The target is a bacterial PIN domain-containing protein.

Target sequence: MERAGVKYLLDTAVWINGVTLPEVLPQRIRRVLAKEDLKALCSVSLLETAILYRLRRLEFEGTLPDLFAAGLSADLRLVELTPAIAARTNELPQDFPGDPFDRTIVATAAVLNLRLITADSAIRDSRSCAVVYYPFKPSRART

Starting minibinder: SLSRYGRLRFENAEDFFAAADRFLATYPELSDDEFPDVGASLYFEVRALFRRYAGDPEIDARLWEYHIRLISAFFSRDQQ

All structures and binding effects here are computed, and would need experiments to confirm them.

## Step 1

Q: Is mutating the binder with A40D and H67F a predicted upgrade?

A: No, a downgrade, so the starting design remains the parent, the design each step builds on. In helix 2, D40 forms a salt bridge with target R57 but loses alanine's contact with target L55. In helix 3, F67 keeps target P100 and F101 and adds D99, while binder W64 loses its hydrogen bond to target G98. Either mutation could be responsible.

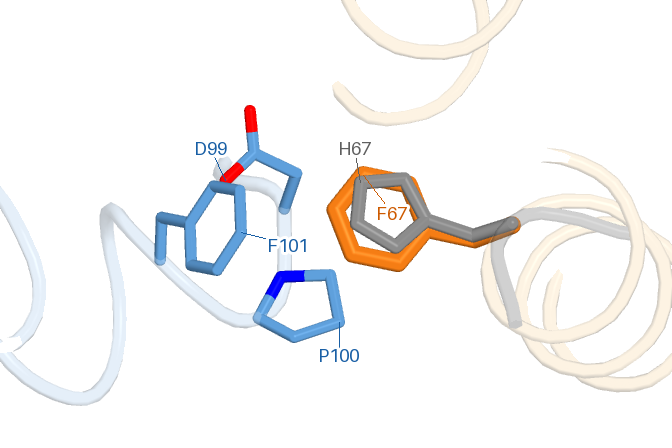
H67F beside target D99, P100 and F101, with the old side chain gray, the new one orange and target residues blue. Throughout, dashed lines are the polar contacts of just the one model drawn; a bond that most other predictions lack is treated as absent in the text.

## Step 2

Q: Do A40M and F50L strengthen predicted binding?

A: No, it gets far weaker, and the variant cannot be placed reliably on the target. Methionine may crowd target L55 and R57, and leucine may cover target G98, D99 and P100 less well than the broad F50 ring.

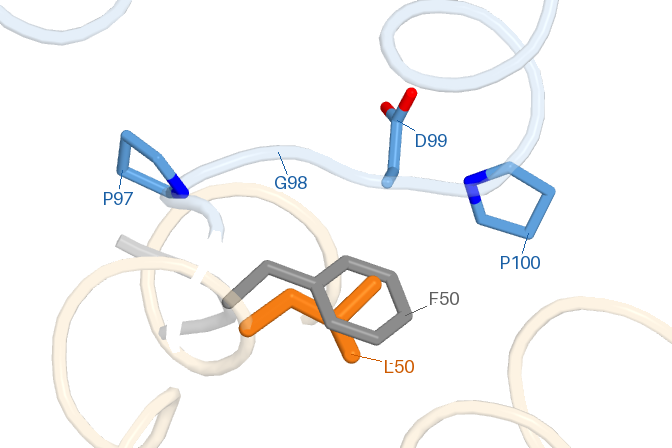
F50L with target P97, G98, D99 and P100.

## Step 3

Q: Is the G55H, D78Q variant expected to bind worse?

A: Yes, worse. Both loop positions are peripheral: H55 loses glycine's faint contact with target Q94 and D95, and Q78, like aspartate, only grazes target R54. Binder A54 shifts from target P97 to D95, so losing a flexible glycine may reshape that loop.

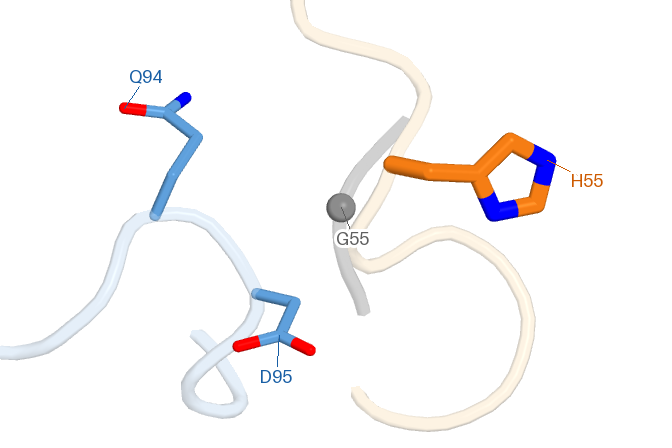
G55H near target Q94 and D95.

## Step 4

Q: Do D37T and F74E strengthen or weaken the modelled complex?

A: They weaken it greatly, leaving no dependable binding arrangement. Threonine cannot keep D37's salt bridge with target R57, and glutamate puts a charge where F74 covers hydrophobic target I51 and L55. Both changes are plausibly costly.

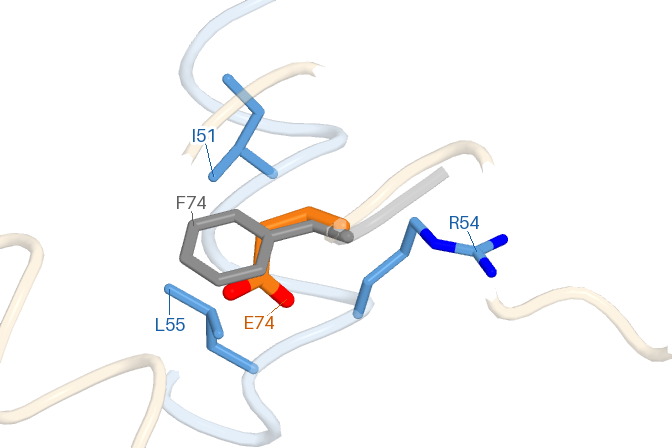
F74E with target I51, R54 and L55.

## Step 5

Q: Are F50I and F75R a predicted upgrade?

A: No, a large downgrade, with the binder's placement uncertain. Position 50 again loses its ring, and a charged arginine replaces F75 against target L47, A50 and I51, a nonpolar patch unlikely to welcome it.

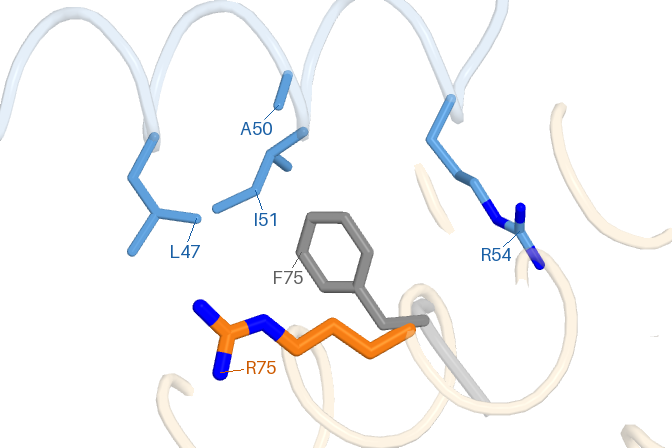
F75R, laid onto the parent's pose, with target L47, A50, I51 and R54.

## Step 6

Q: Do A40S and A54V strengthen predicted binding?

A: No, it gets weaker. S40 still touches target L55 and R57, while the loop residue V54 keeps target P97 and adds D95. These contacts do not explain the decline.

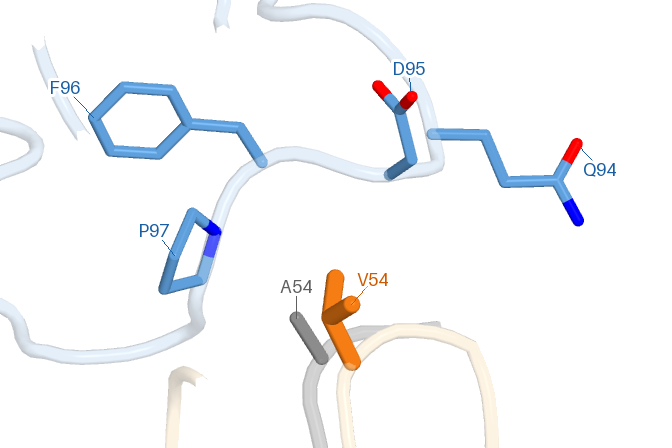
A54V with target Q94, D95, F96 and P97.

## Step 7

Q: Is the D32L, G39A variant expected to bind worse?

A: Yes, far worse. Both lie in helix 2. L32 loses D32's backbone hydrogen bond with target R56 and hardly reaches it, while A39, like glycine, just brushes target L55. Removing an acid near an arginine may hurt, as may lost packing from binder Y43 to target L52 and binder F75 to target L47.

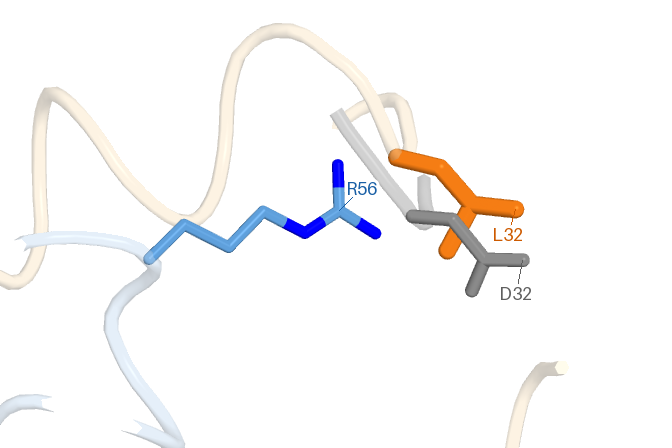
D32L beside target R56.

## Step 8

Q: Do S3R and H67F strengthen or weaken the modelled complex?

A: They strengthen it, giving a new parent. S3, in the N-terminal loop, has no lasting target contact. R3 hydrogen-bonds to the backbones of target R56 and R57 and forms a salt bridge with target E59, despite R57's like charge. F67 keeps histidine's partners, target P100 and F101. The new anchor suggests R3 matters, though it is not tested alone.

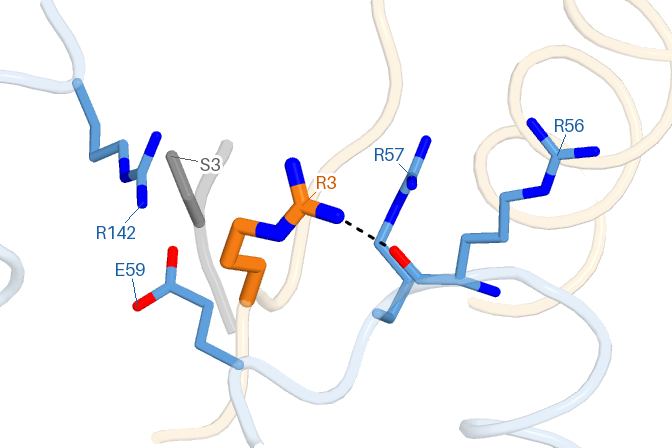
S3R, with the old binder laid onto the new pose, near target R56, R57 and E59.

## Step 9

Q: Are A54S and F75W a predicted upgrade?

A: No, a downgrade. S54 gains a hydrogen bond to the backbone of target D95, but W75 keeps only target L47 and I51, losing A50 and R54. The larger ring may fit this patch less well.

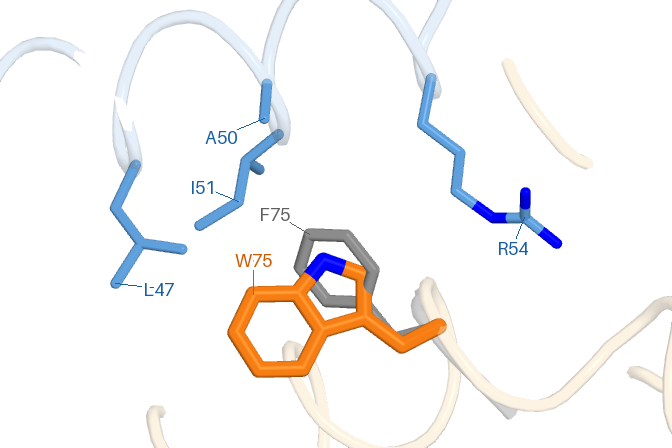
F75W with target L47, A50, I51 and R54.

## Step 10

Q: Do R3Y and F74H strengthen predicted binding?

A: No, it gets much weaker, and no trustworthy complex emerges. Tyrosine lacks the charge that pairs R3 with target E59, and histidine is probably too polar to replace F74 against target I51 and L55.

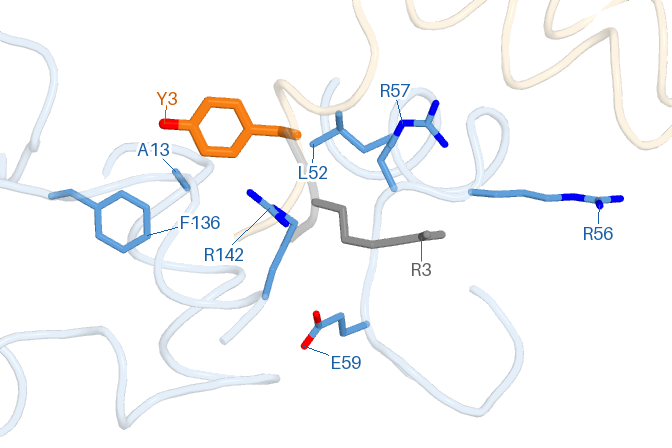
R3Y with nearby target residues, including R56, R57 and E59.

## Step 11

Q: Is the R3Q, A40R variant expected to bind worse?

A: Yes, far worse. R40 adds a hydrogen bond to the backbone of target L55, but Q3 has no stable contact, and binder S1 lets go of target T20, L21 and E59. The N-terminus seems to come loose, and R40's charge beside target R57 may also hurt.

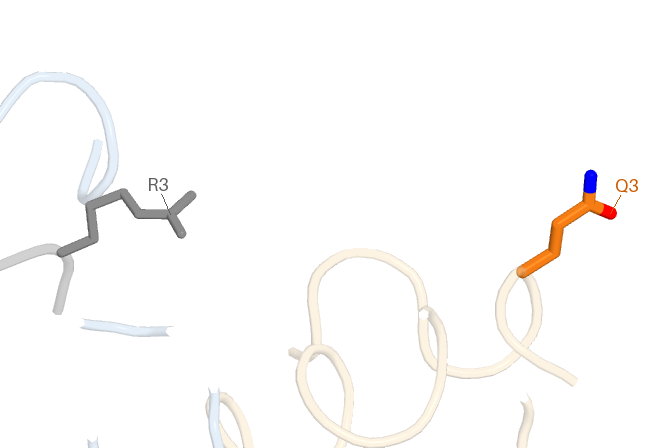
R3Q, with the old binder laid onto the new pose and no target residue close enough to draw.

## Step 12

Q: Do D32E and P36T strengthen or weaken the modelled complex?

A: They strengthen it, and this variant becomes the parent. Where D32 offers a backbone hydrogen bond, the longer E32 forms salt bridges with target R54 and R56. T36 keeps proline's contacts with target L55 and R56 and may let helix 2 sit more regularly. Their separate contributions are unknown.

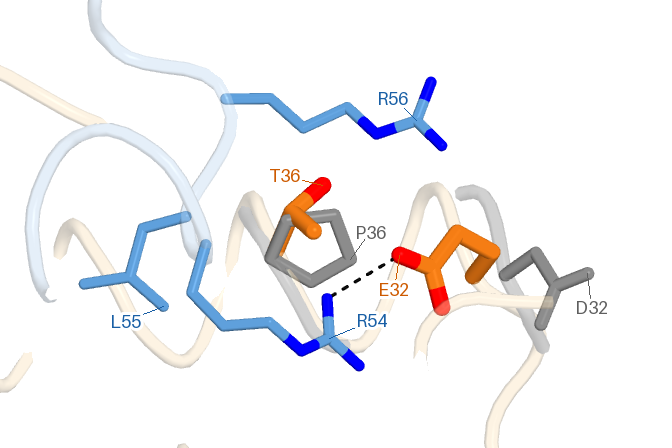
P36T and D32E with target R54, L55 and R56.

## Step 13

Q: Are R51L and F74I a predicted upgrade?

A: No, a downgrade. In helix 2, L51 still touches target P97 but gives up arginine's salt bridges with target D102 and D120. I74 lies against target R54 and L55, losing target I51 and the backbone hydrogen bond to R54. Hydrophobicity alone seems insufficient for this pair.

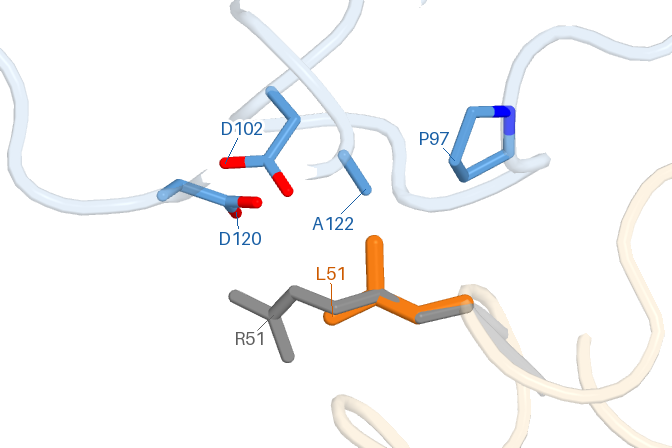
R51L with target P97, D102, D120 and A122.

## Step 14

Q: Do G6A and A54R strengthen predicted binding?

A: No, it stays about the same, and the parent is kept. A6 loses glycine's marginal contact with target R57. Binder R54 keeps target P97 and reaches D95, but without forming a salt bridge, which may be why little changes.

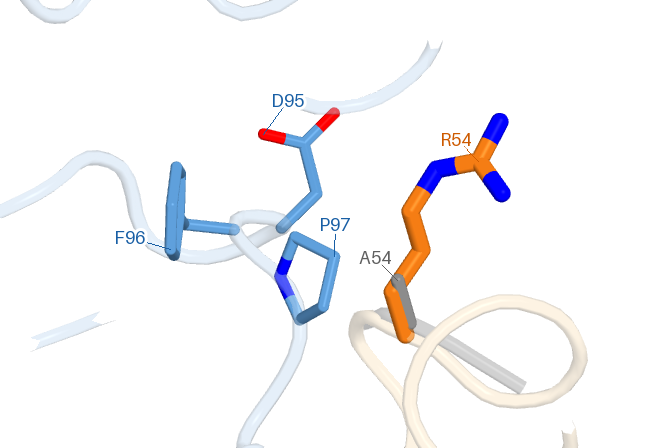
A54R with target D95, F96 and P97.

## Step 15

Q: Is the L2I, Q79P variant expected to bind worse?

A: No, better, and it becomes the parent. I2 keeps leucine's contacts with target A13 and L52 and adds I16, perhaps filling this hydrophobic spot more fully. In the C-terminal loop, P79 rests against target R54, which glutamine only skims.

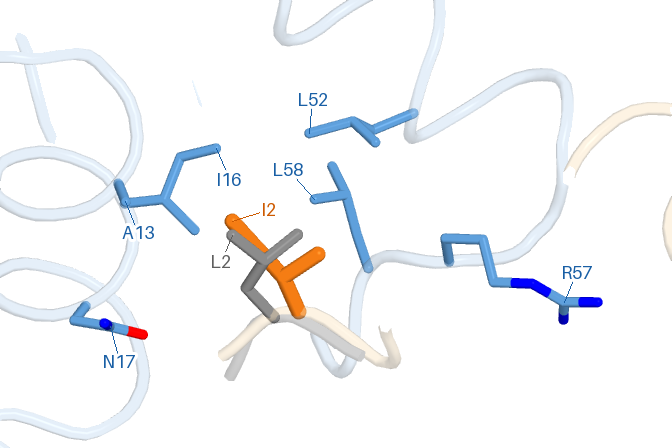
L2I with nearby target residues, including A13, I16 and L52.

## Step 16

Q: Do Y5E, W64L and D78P strengthen or weaken the modelled complex?

A: They strengthen it, and all are kept. E5 retains tyrosine's backbone hydrogen bond with target R57, and L64 touches target P100 as tryptophan does. P78 gains a backbone hydrogen bond to target R54, which aspartate scarcely meets. Proline may stiffen the tail, and glutamate may suit the nearby target arginines, but neither effect is isolated.

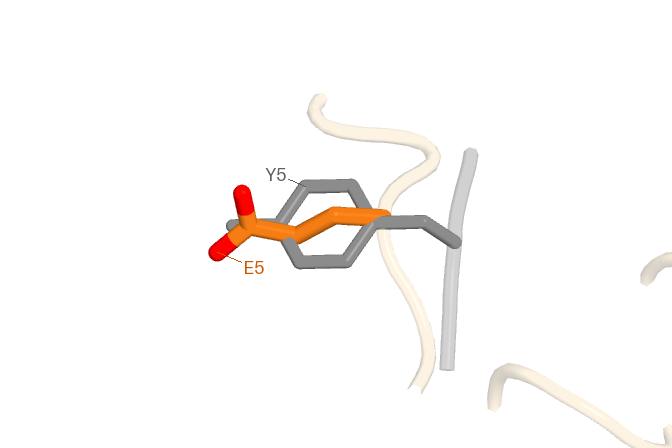
Y5E, with no target residue close enough to draw.

## What the target wants

The best design combines steps 8, 12, 15 and 16 and is predicted to bind far better than the start, with a confidently modelled interface.

Final sequence: SIRREGRLRFENAEDFFAAADRFLATYPELSEDEFTDVGASLYFEVRALFRRYAGDPEIDARLLEYFIRLISAFFSRPPQ

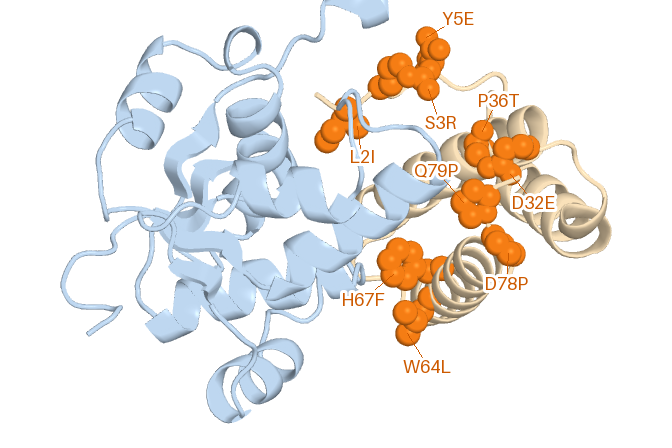
The final complex, with the target pale blue, the binder pale orange and side chains that differ from the start as orange spheres.

The predictions favor an aromatic core: binder Y43, F44, F74 and F75, together with I71, cover the target's hydrophobic helix from L47 to L55, while binder F50 and F67 meet the loop around target P100.

They also favor matched charges around that core. Binder E32, D33 and D37 face target R54, R56 and R57, and binder R47 and R51 face target E48, D99, D102 and D120. At the ends, binder I2 fits target A13, I16 and L52, binder R3 holds the target loop from R56 to E59, and binder P78 and P79 sit by target R54.

Because mutations always come in groups, the warnings are inferences. The predictions argue against replacing binder F50, F74 or F75, removing the charge at binder positions 3, 32, 37 or 51, or exchanging the small binder A40. An added hydrogen bond or salt bridge is no guarantee of better predicted binding, especially when existing packing is lost.